# Fitting an antibody to the tail of a MoaD/ThiS family protein

The binder, an antibody Fv, covers a hydrophobic patch of strands, the neighbouring loops and the double-glycine tail of a MoaD/ThiS family protein from an unclassified Okeania. All structures and effects described here are computed predictions, plausible but untested by experiment.

Target sequence: MAIKVNYFAQIKQVVGGIDSETIQLETPCSVKQLVNKLVENHGDSLQNLLLDSSGNLRSTILLVIGDAQIPWNSPVEIKEGDEISLLSPLAGG

Starting binder: VH: EVQLVESGGGLVQPGGSLRLSCAASGFTLNNTFMNWVRQAPGKGLEWVGFILILDKSETTEYSTSVKGRFTISRDNSKNTLYLQMNSLRAEDTAVYYCARDDLELYEPFWGQGTLVTVSS VL: DIQMTQSPSSLSASVGDRVTITCRASSSVELVHWYQQKPGKAPKLLIYDTSNLYSGVPSRFSGSGSGTDYTLTISSLQPEDFATYYCQQFDGTSYTFGQGTKLEIK

Backbone model:
């Protein structure tokens, strides 16, 4: 099954400047599983940008699935055809 | 050149409504993170809300002080962001700024603001 | 909502002085940004992500902190630094500004 991940701003830079990526999944996954897979694929630069020292998503990172922002601890299942966007806003205005 | 021009401010009575516009030029609103921030005369900055505009979606969030009364929207054909303000109160009196958080890591760009006065 | 409390609310200092402004969050936050605002102007970003100096900002400005306690330091105050300074945080859902610190130059 396939999902699309869109990268913006600082996150785009650390994944080699690509705008988006198709991720192949064997089964639906959690938000945590997806983020950990992206970190595994892209290495320490992405890990340091996305995750705190405890391995949790930094509160300043926006994760959007479809038209909704999804919290790190959400029970949402990521499944076939989902489009995920990762954003790190610089500042609020 | 990036520009943000706010308009639509003015005098309005308590309980009234007003719509502010933020006309953008030099960029398109698609794939942007836009904010409204206000400042009461002689007072500090207060965040009002944001809109995150992606290709096929938009997400809004509001401060607790305005949630349920204010709505952020946009018109892509006019490249314009709006702030609809309902049930206005005296404490909503402020200069209202729109601001872009540039998703390409450039400085957030601020408009010059538009004054809203809520008074009998 | 997380509250951001700045200290002091105002201060007066002389050119050349070292000035420190603090910002305390009501609960732990990841990052704090700092803005400068001069009368009649929109705010300008000085420091982003707690300690990163924004492009074009003089090196006399610096930021530090973690958790609930954050500081902005001006190492040698200049006449053009007369302004109001704001800290800001983002928690993934909302932004919060501190109430501001007015810096007056003697």

H: and L: mark the binder's heavy and light chains, each numbered sequentially; unprefixed residues belong to the target. Each variant is built on and compared with the template, the best design so far.

## H:D101Y + L:G92Y

H:D101 hydrogen-bonds to the L90 and A91 backbone, and the L:G92 backbone to S59 and Q69. What happens when both become tyrosine?

Predicted binding is about unchanged, and the template stays. H:Y101 has no steady contact, while L:Y92 keeps its bonds and adds packing against S59, Q69 and P71. Gain may offset loss.

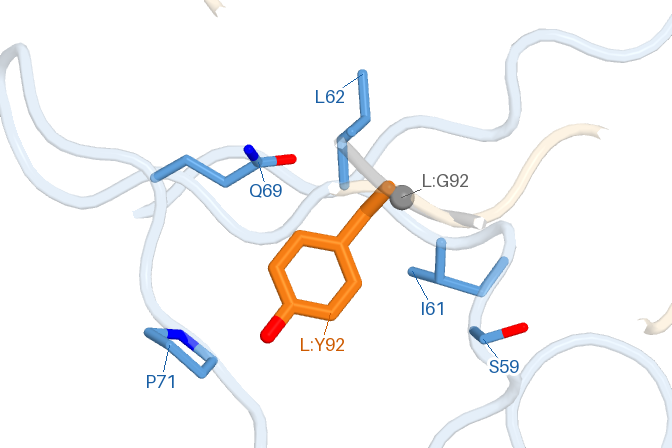
L:G92Y near S59, Q69 and P71, with the old side chain gray, the new one orange and target residues blue. Only one of the repeated predictions is pictured each time, with dashes for its possible hydrogen bonds; some don't hold up in repeat predictions, and the text doesn't count them.

## H:N35V + H:S57T + H:L103V + L:D49E

H:N35 touches G92, H:S57 bonds to G66, H:L103 contacts F8, A9 and L87, and L:D49 grazes Q10 and L90. How do these four replacements fare?

They are expected to hurt badly and are dropped. The variant cannot be placed reliably on the target, so the cause is unclear.

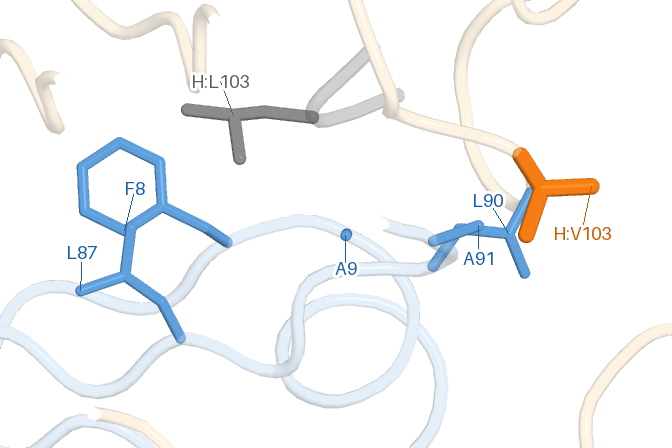
H:L103V laid onto the template's pose, near F8, A9 and L87.

## L:H33V

L:H33 bonds to the L90 backbone and rests against A91. What does valine do here?

It is predicted to be neutral and is not kept. Valine retains the A91 contact but cannot make the bond; new packing of L:L45 against L90 may compensate.

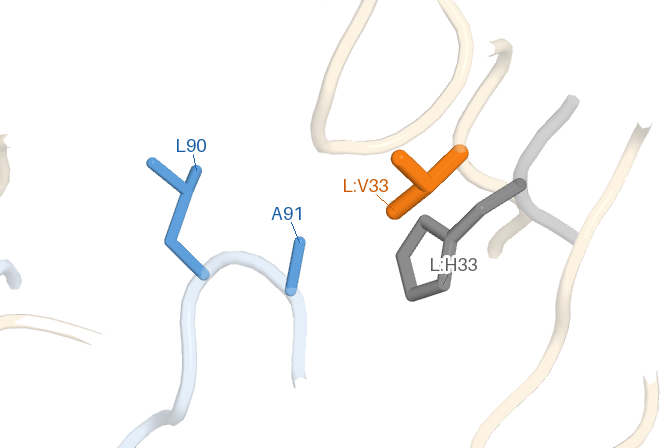
L:H33V beside L90 and A91.

## H:N35Q + H:A99G

H:N35 and H:A99 touch the tail at G92 and G93, respectively. What follows from lengthening the first and trimming the second?

Predicted binding is reduced, so the template stands. No dependable pose emerges. The tail's pocket may be disturbed, but neither replacement can be blamed alone.

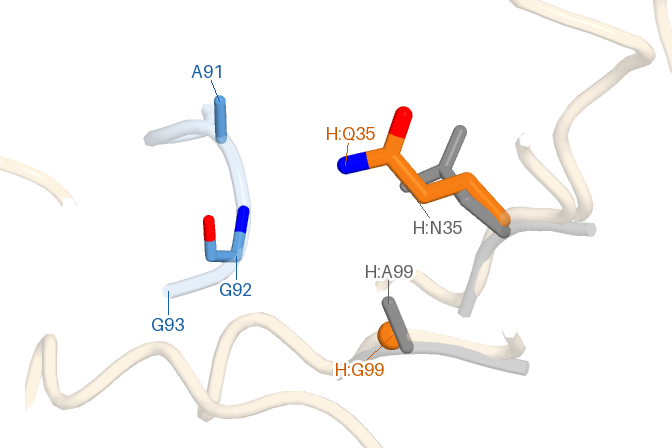
H:N35Q + H:A99G around A91, G92 and G93.

## H:T32S + H:E58H

H:T32 has no steady target contact, and H:E58 only brushes D67. How do serine and histidine compare?

The predicted effect is positive, and this variant becomes the template. H:S32 still makes no steady contact, while the H:H58 backbone bonds to D67. Removing a negative charge near that aspartate may help, though the replacements are not tested separately.

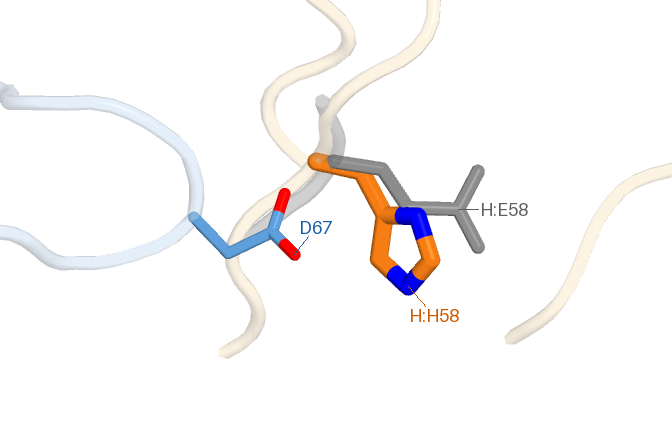
H:E58H beside D67.

## H:T59I + H:D101E + H:Y106F + L:Y95E

H:T59 touches D67 and A68, H:D101 bonds to the tail, H:Y106 bonds to A9 and Q13, and L:Y95 lies against A91 and G92. What comes of replacing them all?

The set is predicted to be harmless overall, but is not adopted. H:I59 extends its packing to V64 and Q69, perhaps balancing the other three positions, which lose most or all of their contact.

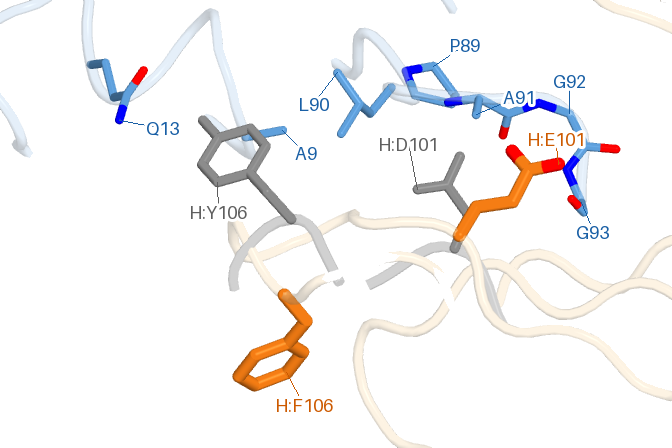
H:D101E + H:Y106F with A9, Q13 and the tail from P89 to G93.

## H:D55E + L:Y95V

H:D55 lacks a steady contact, while L:Y95 meets A91 and G92. What do a longer acid and a smaller hydrophobic residue bring?

Predicted binding is improved, and both are carried forward. The H:E55 backbone bonds to D67, neighbouring H:L54 gains D67 and A68, and L:V95 keeps A91. A closer fit along the D67 loop may contribute.

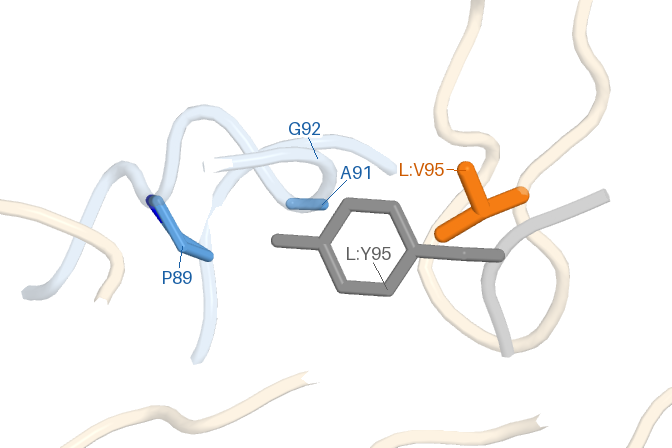
L:Y95V near P89, A91 and G92.

## L:D91N

L:D91 makes only glancing contact with S59. What is the effect of removing its charge?

The replacement is predicted to be harmful and is set aside. Asparagine touches S59 just as lightly, so local contacts offer no explanation. The cost may be indirect, since H:L54 and H:E55 lose their hold on the D67 loop.

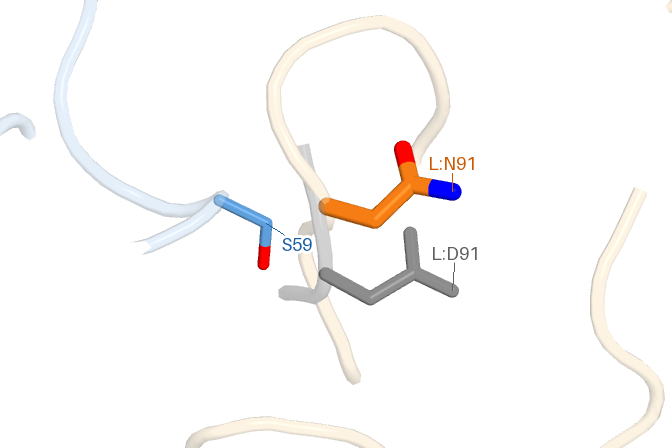
L:D91N beside S59.

## H:A99L

In this template H:A99 only skims G92 and G93. How does leucine fare?

It is expected to hurt, and alanine stays. Leucine does reach both glycines, but H:F33 loses L62 and H:L54 loses D67 and A68. Bulk at the tail's tip may unseat the target elsewhere.

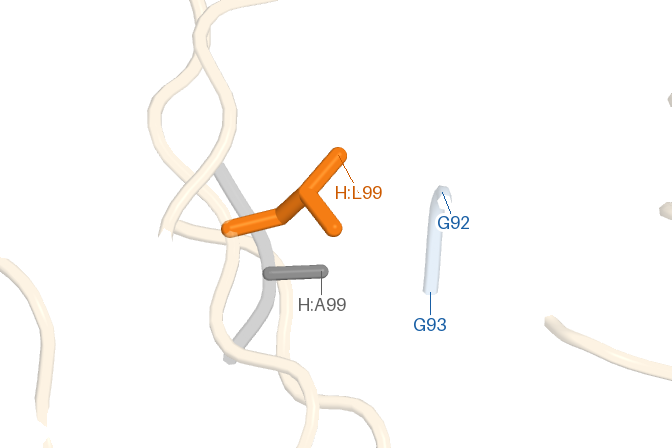
H:A99L beside G92 and G93.

## H:P108K

H:P108 sits against L90 and G93. What happens with a flexible, positively charged lysine?

It is predicted to be beneficial and joins the template. The pose shifts, H:K108 hydrogen-bonds to the G92 and G93 backbone, and H:N35 gains a bond to G93. Because G93 ends the chain, the lysine's amine plausibly suits both the tail's carbonyls and its terminal carboxylate.

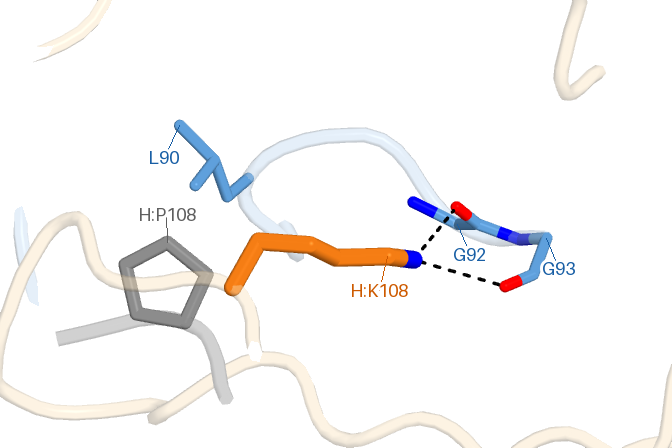
H:P108K with L90, G92 and G93.

## H:L103G + H:E107T

H:L103 pairs backbone to backbone with A9, and H:E107 grazes L90. What results from shortening both?

The predicted effect is strongly negative, and the pair is discarded. With no trustworthy pose, the reason is uncertain; glycine may loosen the loop that pairs with A9.

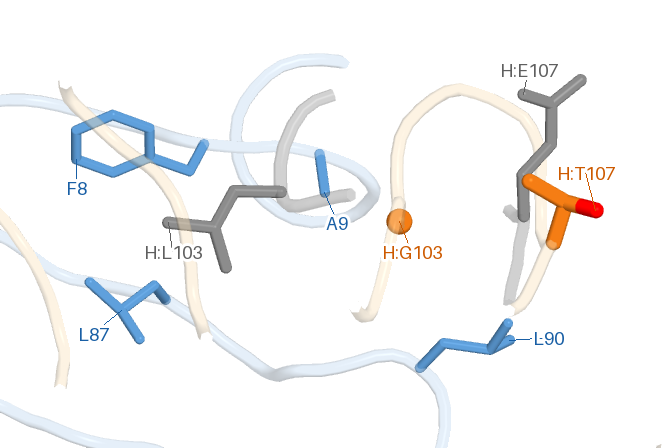
H:L103G + H:E107T laid onto the template's pose, near F8, A9, L87 and L90.

## H:H58E + H:E107F + L:D91G + L:V95Y

H:H58 bonds to D67 and L:V95 touches G93, while H:E107 brushes L90 and L:D91 brushes S59. How does this set, including two returns to starting residues, perform?

Predicted binding is greatly reduced, and the template is retained. No reliable pose is found. Tyrosine may no longer fit beside the shifted tail, but any of the four could contribute.

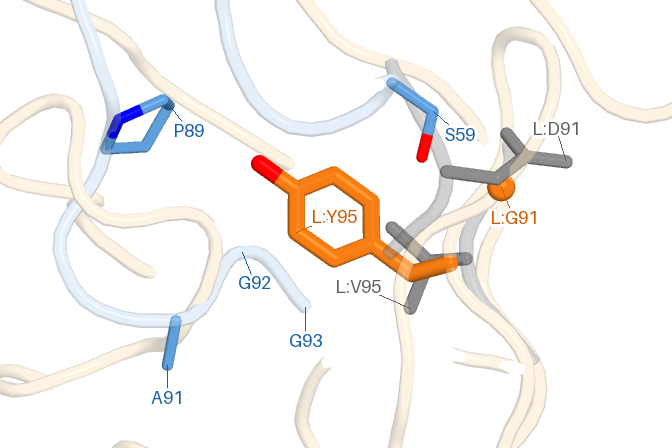
L:D91G + L:V95Y with S59, P89 and A91 to G93.

## H:N35E + L:Y54H

H:N35 bonds to the G93 backbone, and L:Y54 leans on L90. What do glutamate and histidine change?

The pair is predicted to be highly deleterious and is not kept. H:E35 bonds to G92 and G93, but L:H54 loses L90, and H:H58 and H:T59 lose D67. An acid near the terminal carboxylate may cost more than its hydrogen bonds return, and uncovering L90 could add to that.

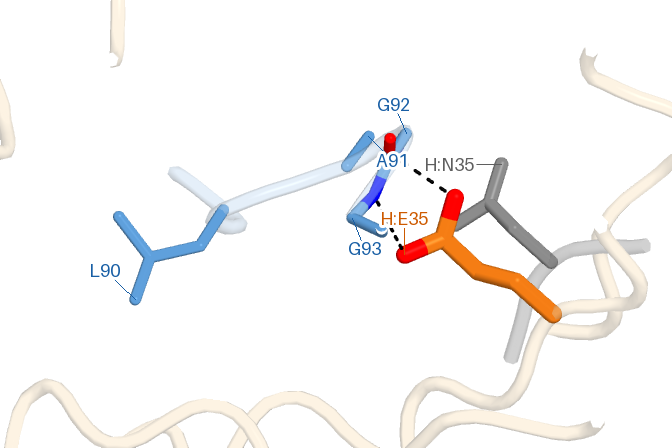
H:N35E beside the tail from L90 to G93.

## H:E107T + L:L31T + L:D91N + L:T93K

The old residues lightly touch L90, T60, S59 and Q69, respectively. What does changing this rim do?

The combination is expected to help and becomes the template. None of the new residues makes firm contact, but H:Y106 gains a bond to Q10, and H:D101 packs against P89 instead of L90. The contacts do not clearly explain the gain. L:D91N, unfavourable alone in an earlier template, may be outweighed here or act differently.

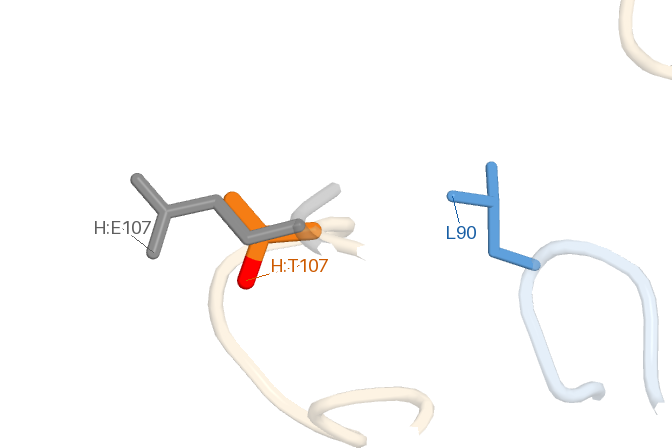
H:E107T beside L90.

## L:G92I + L:V95I

L:G92 bonds through its backbone to S59 and Q69, and L:V95 meets G93. What if both become isoleucine?

Predicted binding is sharply reduced, so neither is adopted. L:I92 keeps the S59 bond and reaches L62 but loses the Q69 bond, while L:I95 touches the target's G92 instead of G93. Tyrosine was tolerated at L:G92 in another combination, so branching there or crowding of the tail seems likelier than size at that position alone.

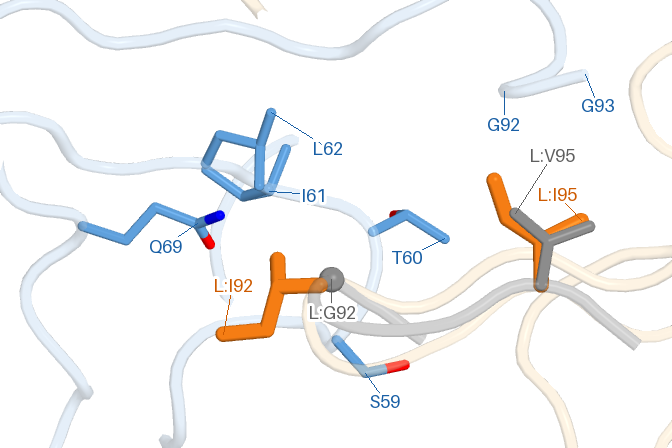
L:G92I + L:V95I with the target's S59, L62, Q69, G92 and G93.

## H:S57G + H:K108N + L:D49E + L:G92L

H:S57 bonds to G66, H:K108 to both tail glycines and L:G92 to S59 and Q69, while L:D49 skims L90. How do the replacements fare together?

They are predicted to be very harmful, and the template stays. H:G57 loses steady contact, H:N108 bonds only to G93, and L:E49 remains peripheral. L:L92 packs against L62 and Q69 but gives up the S59 bond. These scattered losses of bonds to the target backbone probably add up.

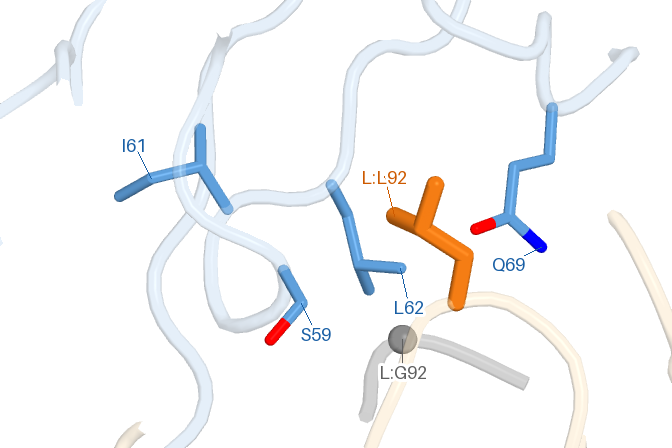
L:G92L near S59, L62 and Q69.

## The resulting design

The best design carries H:T32S + H:D55E + H:E58H + H:E107T + H:P108K + L:L31T + L:D91N + L:T93K + L:Y95V, and its predicted binding is far better than that of the starting binder.

Its sequence: VH: EVQLVESGGGLVQPGGSLRLSCAASGFTLNNSFMNWVRQAPGKGLEWVGFILILEKSHTTEYSTSVKGRFTISRDNSKNTLYLQMNSLRAEDTAVYYCARDDLELYTKFWGQGTLVTVSS VL: DIQMTQSPSSLSASVGDRVTITCRASSSVETVHWYQQKPGKAPKLLIYDTSNLYSGVPSRFSGSGSGTDYTLTISSLQPEDFATYYCQQFNGKSVTFGQGTKLEIK

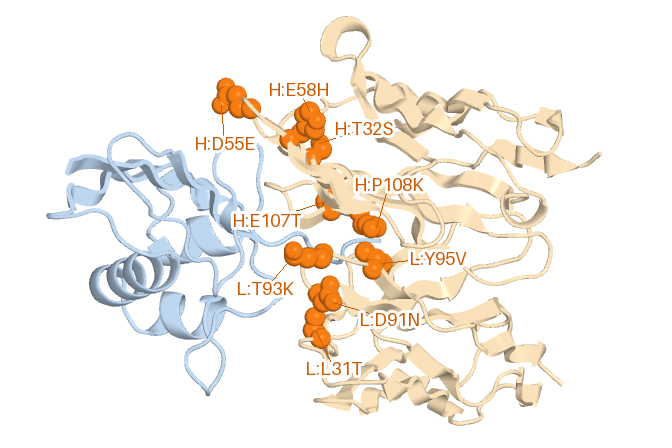
The final complex, with the target pale blue, the binder pale orange and side chains that differ from the start as orange spheres.

## What this target wants

The predictions favor a pocket that hydrogen-bonds to the tail's backbone. Lysine at H:K108 has the clearest support, since it helps as a single replacement. H:D101, L:H33, L:Y35 and L:Q88 supply further bonds, though variants replacing either of the first two come out neutral. Compact residues at H:N35, H:A99 and L:V95 appear to suit the tail's tip.

Around this pocket, the modelled interface matches hydrophobic surfaces: H:L52, H:L54 and H:L103 cover F8, V64 and L87, while aromatic H:F33, H:Y106, L:Y48, L:Y54 and L:F90 surround P89 and L90. Backbone bonds from H:L103, H:H58 and L:G92 secure the edges, along with salt bridges from H:E104 to K12 and L:E30 to R58.

The predictions argue against bulk at H:A99. Less certainly, because the evidence comes from combined replacements, they also argue against replacing H:N35, shrinking H:L103, or putting a branched aliphatic side chain at L:G92. They favor added packing only where it leaves the rest of the interface well seated.